Biochemist: The target is a NUDIX domain-containing protein from Bacillota: MHKVFGTKEDVEYTDREGAYLILVHDNQVGIIQTPKGFFLLGGGLENGESHIECIERECMEEAGCAVSVKGKICSAEAYCKHEIIGYFHPIQTYYIGELSSVVSTPSEKDHVFLWMEYDELKGKMYVDMQNWALEQCFKDADDK

The starting minibinder is: QMSRKDMIKIIERVIERAKEEGDEELLKLFASDDFQDTLRKAMEGDDEDEEVNKELSELMKKVLDFVVR

Co-folded model of the target and the binder:
Amino acid sequence: MHKVFGTKEDVEYTDREGAYLILVHDNQVGIIQTPKGFFLLGGGLENGESHIECIERECMEEAGCAVSVKGKICSAEAYCKHEIIGYFHPIQTYYIGELSSVVSTPSEKDHVFLWMEYDELKGKMYVDMQNWALEQCFKDADDK
Amino acid sequence: QMSRKDMIKIIERVIERAKEEGDEELLKLFASDDFQDTLRKAMEGDDEDEEVNKELSELMKKVLDFVVR
């Protein structure tokens, strides 16, 4: 499953490929709270890393935890304008996974790792692509 | 691929925003020797130098991590 947000214009875009984890435990999702809002664990690819390597690095940086990636759920991309970057093309791939261990307290000052029930989290992610990804992950729960 | 010229323009915009907002962590990155050396090589050097282009591209990824999630 892949979704495109916005409409591609005939301009040059800044591409950013990232990998993100829907971290699950029971009916809760592990997320990062920032001053801007709620985000999935993950981020942009660096240094030629794979998606799994990126997710492992970001989970350690953001939440101080080791994770087990179980599989790919979906992907999305957007064609948008960013107030600083200009024409911006984020490409995000979403995986489901579980905690392996808690290793340390994360050092990022304005980022708080927390668990939230999906029913409380639904529609509240700062990034529309991430709201859509959570819906794909929890389709059966929504249908009841 | 983003051109070297375009990467430098975006970096300059981010620096300006960081100064306006007082983003200490991002300003510390910009003040580092590695950042300054890479930027200087990119502005003064041959546009076709692939080692400099690679260094600038990786720096750009770090900069983008501060402005997007």

All structures and effects here come from computed models of the complex, not from measurements.

What does Arg69Pro do to the binder in round one?

Structural biologist: Predicted binding hardly changes, so the baseline stays. Arg69 forms a salt bridge with the target's Glu62, rests against its Phe39, and makes backbone hydrogen bonds to its Arg16 and Tyr20. Proline keeps only the Phe39 contact, but the binder's Val68 gains a backbone hydrogen bond to Arg16, which may compensate.

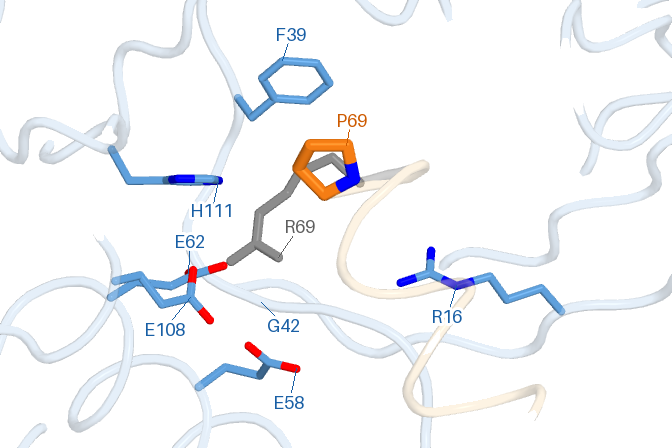
Arg69Pro near the target's Arg16, Phe39 and Glu62, with the old side chain gray, the new one orange and target residues blue. The close-ups each come from a single predicted structure, whose polar contacts are dashed; only those that persist from model to model count as bonds in the text.

Biochemist: What about Arg13Met, in the first helix?

Structural biologist: It is predicted to impair binding and is dropped. Arg13 only grazes the target's Ile84 and Ile85, and the variant cannot be placed reliably. Such light contact doesn't explain the loss.

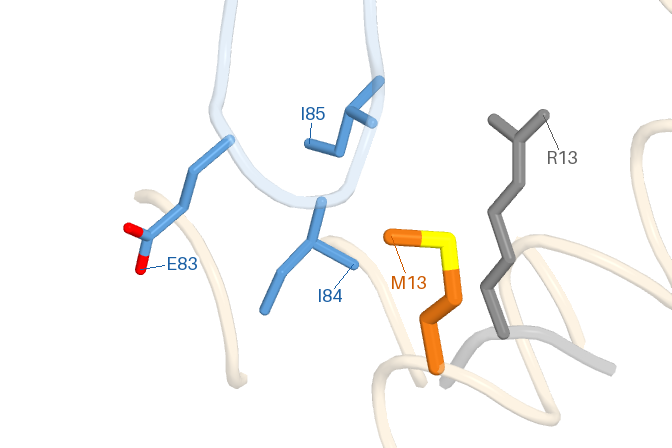
Arg13Met beside the target's Glu83, Ile84 and Ile85.

Biochemist: And Leu64Phe, in the fourth helix?

Structural biologist: The calculation disfavors it, so leucine stays. Leu64 lies against the target's Arg16 and Ile85. There is no dependable model with phenylalanine, but a rigid ring may fit poorly between them.

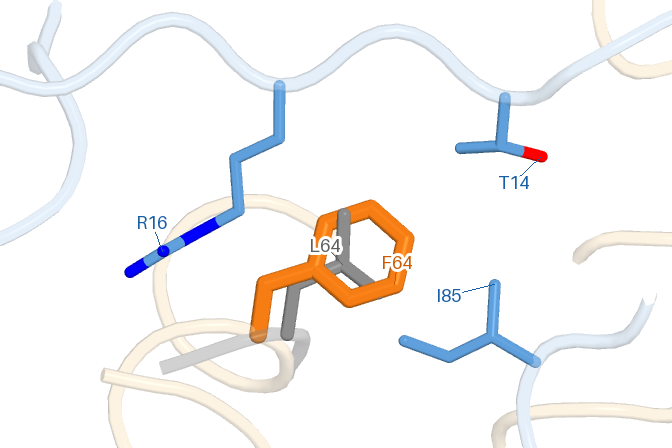
Leu64Phe with the target's Thr14, Arg16 and Ile85.

Biochemist: How does Val68Leu fare, in the C-terminal tail?

Structural biologist: It is a predicted loss, and valine is retained. Val68 nestles among the target's Arg16, His82 and Phe88. The variant's position is uncertain; perhaps the longer side chain crowds that spot.

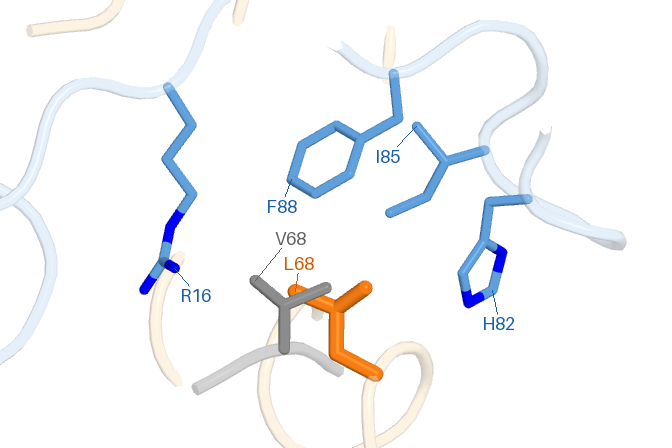
Val68Leu among the target's Arg16, His82 and Phe88.

Biochemist: What happens with Asp6Glu?

Structural biologist: The calculation is indifferent, and the baseline stands. Either acid in the first helix puts a negative charge near the target's Glu12, so any repulsion presumably remains.

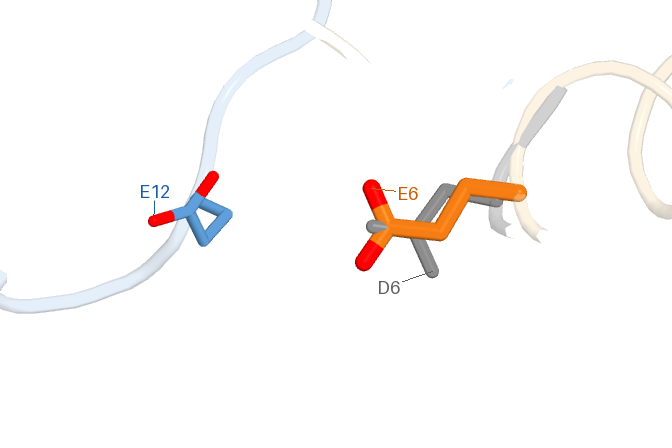
Asp6Glu next to the target's Glu12.

Biochemist: And Val67Phe, at the end of the fourth helix?

Structural biologist: Predicted binding is about level, so it isn't adopted. The ring keeps valine's contact with the target's Ile85 and adds His82, while the binder shifts. Among other changes, the binder's Glu25 gains a hydrogen bond to the target's His111, and the binder's Glu58 loses one to the backbone of the target's Asn47. These trades may cancel.

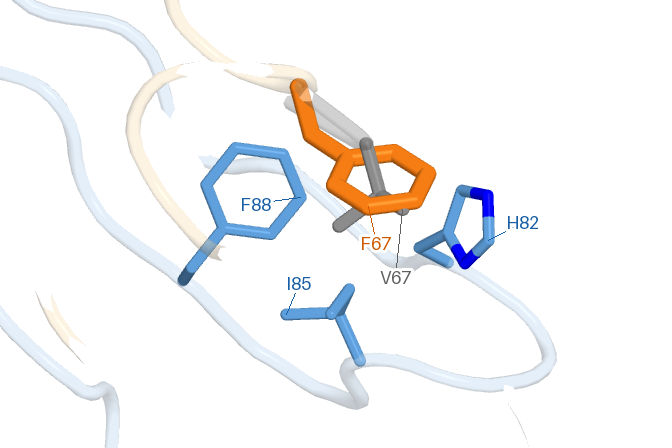
Val67Phe near the target's His82 and Ile85, with the old binder laid onto the new pose.

Biochemist: Round seven combines Ile10Leu, Val14Asn and Val67Tyr. What follows?

Structural biologist: A large predicted loss, and none is kept. In the baseline, Ile10 brushes the target's Thr14 and Ile85, Val14 covers its Ile84, and Val67 meets its Ile85. Polar asparagine could suit that hydrophobic patch badly, but the variant has no trustworthy model, and the three effects can't be separated.

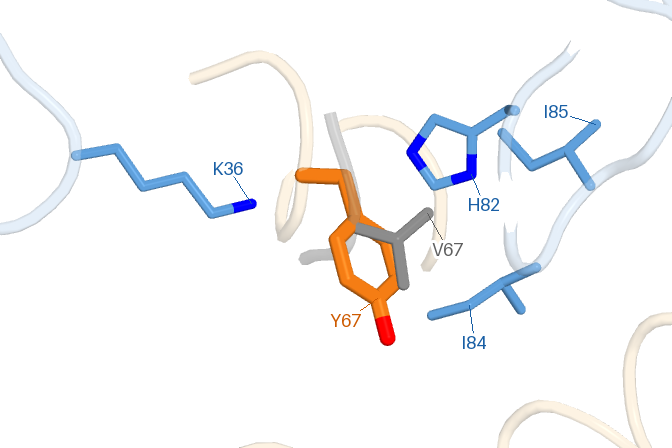
Val67Tyr near the target's His82, Ile84 and Ile85, with the variant laid onto the earlier design's pose.

Biochemist: What does Val68Phe do?

Structural biologist: It is predicted to bind more weakly and is set aside. The model is again unreliable, but as with leucine, the space by the target's Arg16, His82 and Phe88 seems better suited to compact valine.

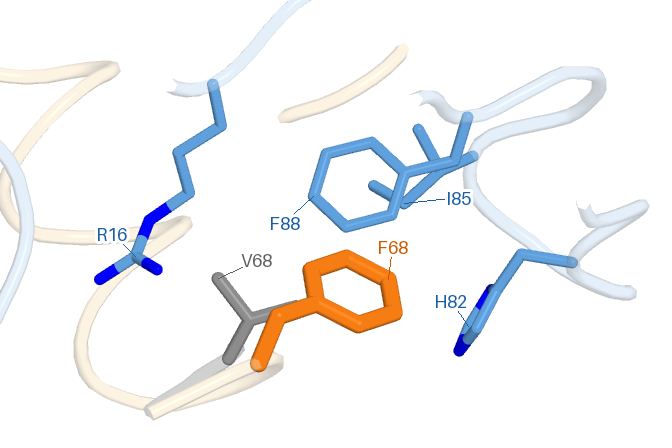
Val68Phe with the target's Arg16, His82 and Phe88.

Biochemist: And Val67Glu?

Structural biologist: This is predicted to diminish binding, so Val67 remains. No convincing arrangement emerges. Since phenylalanine is tolerated here, the likely trouble is charge, not size, against the target's nonpolar Ile85.

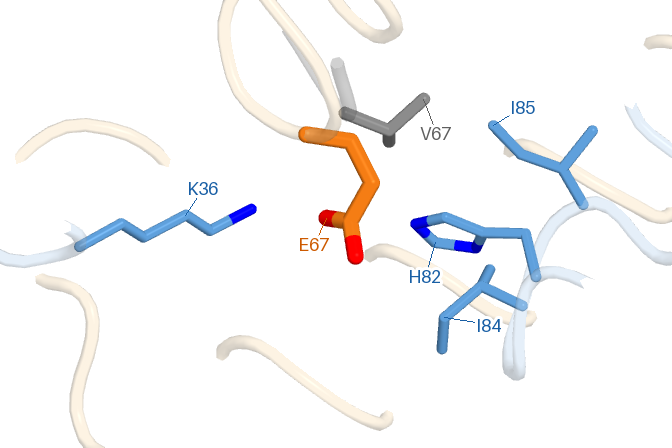
Val67Glu near the target's Lys36, Ile84 and Ile85.

Biochemist: How about Ile10Ala, in the first helix?

Structural biologist: The calculation strongly disfavors it, and it is discarded. Isoleucine's faint contact with the target's Thr14 and Ile85 hardly accounts for that, and the variant can't be positioned with confidence. Alanine may be too small to support the surrounding packing.

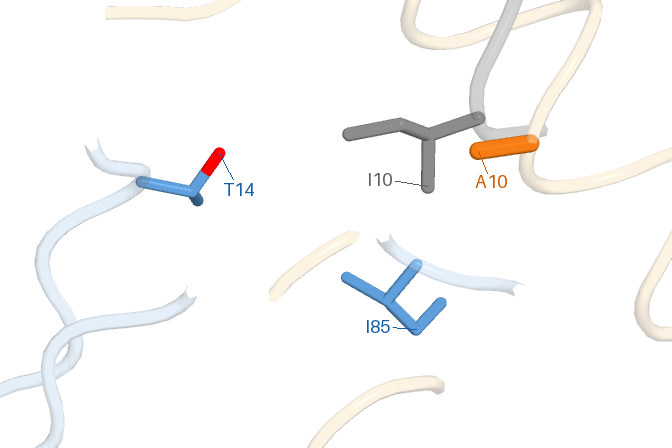
Ile10Ala facing the target's Thr14 and Ile85.

Biochemist: What comes of Met2Leu, in the N-terminal loop?

Structural biologist: It is predicted to improve binding and becomes the baseline. Both side chains lean on the target's Thr14, where branched leucine may sit more snugly. The binder's Asp65 also no longer lies close to the target's like-charged Glu58, though the contacts don't settle the cause.

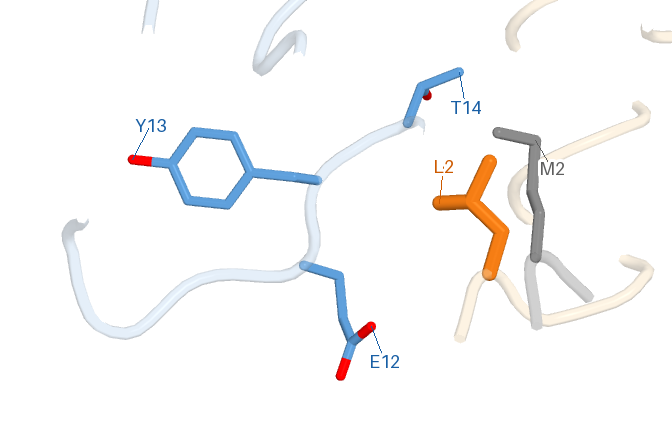
Met2Leu beside the target's Glu12, Tyr13 and Thr14.

Biochemist: And Ile15Met, in the first helix?

Structural biologist: There is no appreciable predicted change, so isoleucine stays. Neither residue touches the target consistently. Elsewhere, the binder's Leu64 gains contact with the target's Arg16, while Asp65 again approaches the target's Glu58.

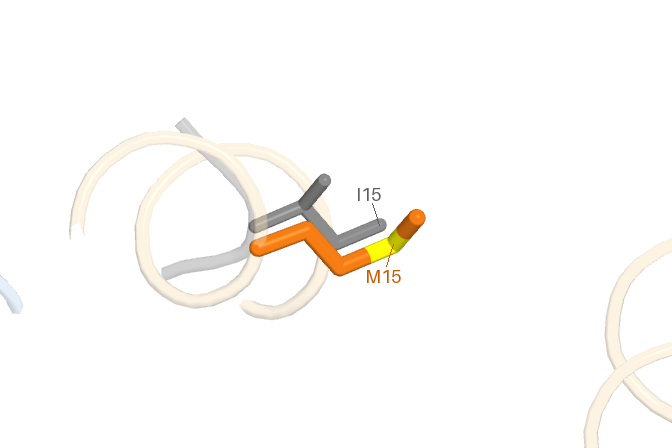
Ile15Met, with no target residue close enough to be drawn.

Biochemist: What does Asp65Asn do in the fourth helix?

Structural biologist: It is predicted to boost binding and joins the baseline. Aspartate forms a salt bridge with the target's Arg16. Asparagine instead hydrogen-bonds to the target's Arg16, Glu46 and Gly44 backbone. An amide both donates and accepts hydrogen bonds, which probably suits this mix of charges better than an acid does. The binder also gains hydrogen bonds from Lys62 to the target's Asn47 and from Val68's backbone to Arg16.

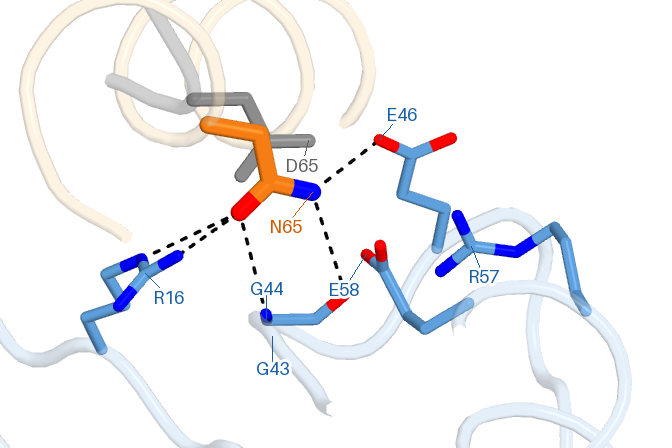
Asp65Asn among the target's Arg16, Gly44 and Glu46.

Biochemist: Next come Glu24Asp, Glu58Gln and Leu64Arg together. What is the result?

Structural biologist: Binding is predicted to be much weaker, and the baseline holds. Glu24, in the second helix, has no lasting target contact; Glu58 hydrogen-bonds to the backbone of the target's Asn47; Leu64 fits against the target's Thr14, Arg16 and Ile85. Arginine there could be repelled by Arg16, but the model is uncertain and no substitution is isolated.

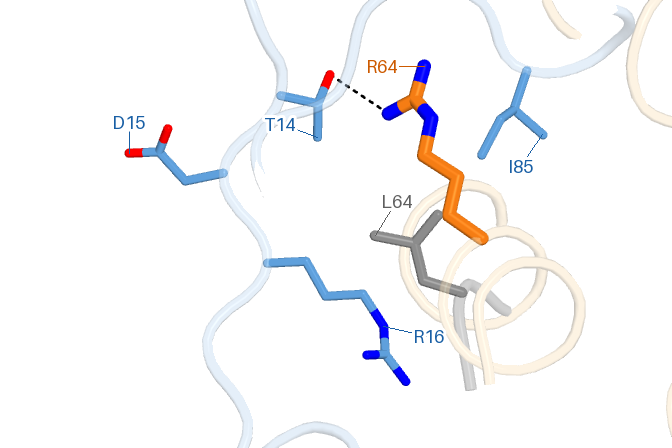
Leu64Arg near the target's Thr14, Arg16 and Ile85.

Biochemist: And Gln1Ser with Asp6Gly and Ile10Val?

Structural biologist: A predicted gain, and all three are carried forward. Gln1 makes a backbone hydrogen bond to the target's Glu12. Ser1 instead pairs backbone to backbone with the target's Tyr13 and bonds to its Asp15, while the binder's Leu2 and Ser3 engage Glu12. Gly6 just skims Glu12, where Asp6 has no steady contact in the baseline, and Val10 preserves isoleucine's contact with the target's Ile85. A better-seated N-terminus may be responsible, but the credit can't be divided.

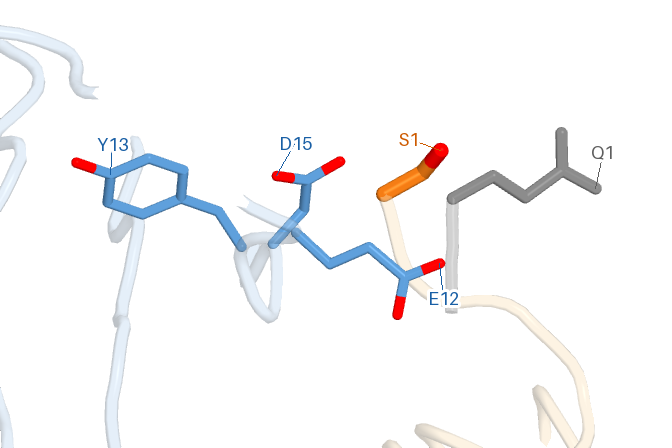
Gln1Ser with the target's Glu12, Tyr13 and Asp15.

Biochemist: What about Arg13Lys, Glu58Gln and Val68Ile?

Structural biologist: The set is predicted to impair binding and isn't kept. In this baseline, Arg13 hydrogen-bonds to the backbone of the target's Ile84 and Ile85; lysine merely grazes Ile84. Gln58 loses the bond to the target's Asn47, as does the binder's Lys62. Ile68 adds contact with the target's His82 and Ile85, but the binder's Val14 and Val67 leave Ile84. The losses plausibly outweigh the added packing, with no single cause identifiable.

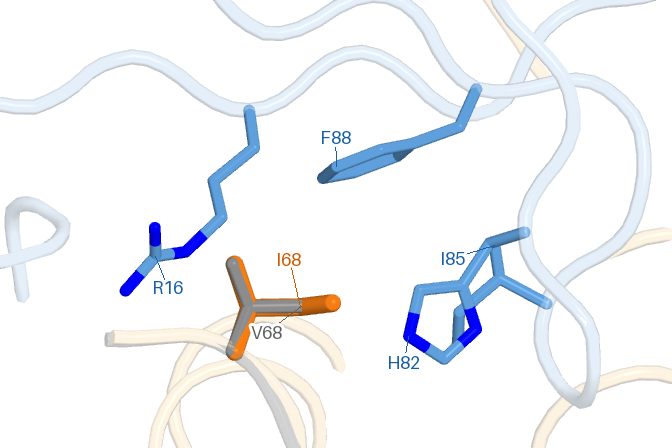
Val68Ile among the target's Arg16, His82, Ile85 and Phe88.

Biochemist: How do Glu58His, Val68Trp and Arg69Gly fare together?

Structural biologist: They are heavily disfavored by the calculation, leaving the baseline unchanged. His58 gives up the hydrogen bond to the target's Asn47. Trp68 reaches the target's Pro90 and Val127 but loses its backbone bond to Arg16. Gly69 forfeits arginine's links to the target's Tyr20, Thr34, Phe39, Glu62 and His111. The binder's Ser1, Lys62 and Asn65 lose hydrogen bonds too, suggesting a broad disturbance that can't be pinned on one substitution.

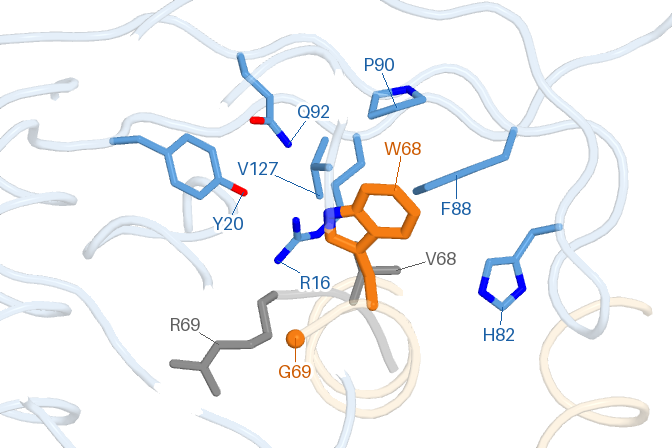
Val68Trp and Arg69Gly near the target's Arg16, Tyr20, Phe88, Pro90 and Val127.

Biochemist: And Ser32Thr?

Structural biologist: Predicted binding is essentially unchanged, and serine stays. Neither residue in this binder loop makes regular contact with the target.

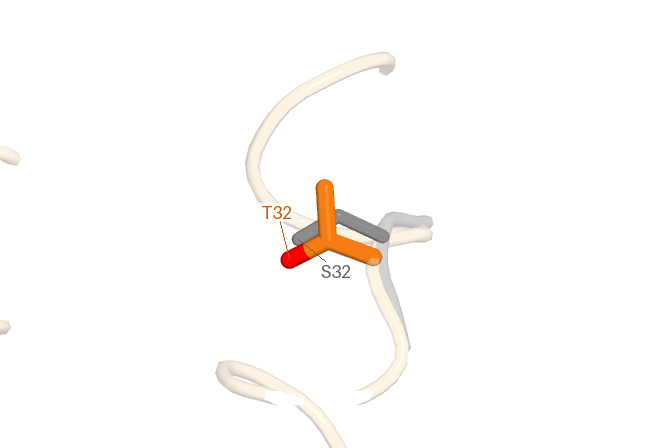
Ser32Thr, with no target residue near enough to be drawn.

Biochemist: Which design is best overall?

Structural biologist: The one with Gln1Ser, Met2Leu, Asp6Gly, Ile10Val and Asp65Asn. It has a confidently modelled interface and is predicted to bind far more tightly than the start: SLSRKGMIKVIERVIERAKEEGDEELLKLFASDDFQDTLRKAMEGDDEDEEVNKELSELMKKVLNFVVR

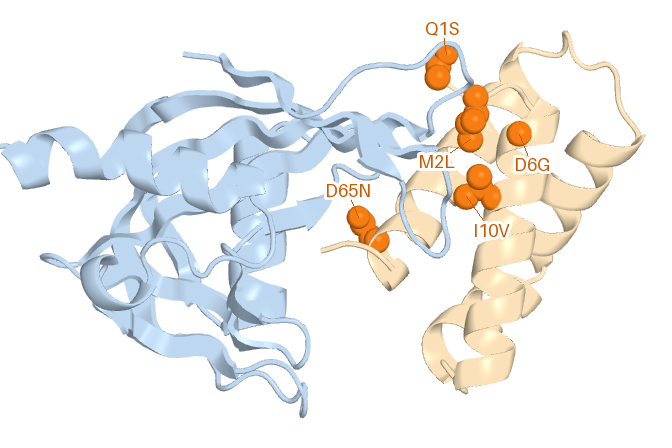
The whole final complex, with the target pale blue, the binder pale orange and side chains that differ from the start as orange spheres.

Biochemist: So what does this target want from a binder?

Structural biologist: The predictions favor nonpolar side chains around the target's Ile84 and Ile85, supplied by the binder's Val10, Val14, Leu64 and Val67. Beside them, the binder's Arg13 bonds to that loop's backbone, and Arg17 pairs with the target's Glu83. Around the target's Arg16, they favor a neutral amide at binder position 65 and compact valine at 68. The binder's Glu58 and Lys62 hold the target's Asn47, while Ser1, Leu2 and Ser3 lie along the target's Glu12 to Asp15. The binder's Arg69 makes extensive contacts, though proline is tolerated there in the starting design.

The calculations argue against alanine at binder position 10, methionine at 13, phenylalanine at 64, a negative charge at 65 or 67, and anything bulkier than valine at 68.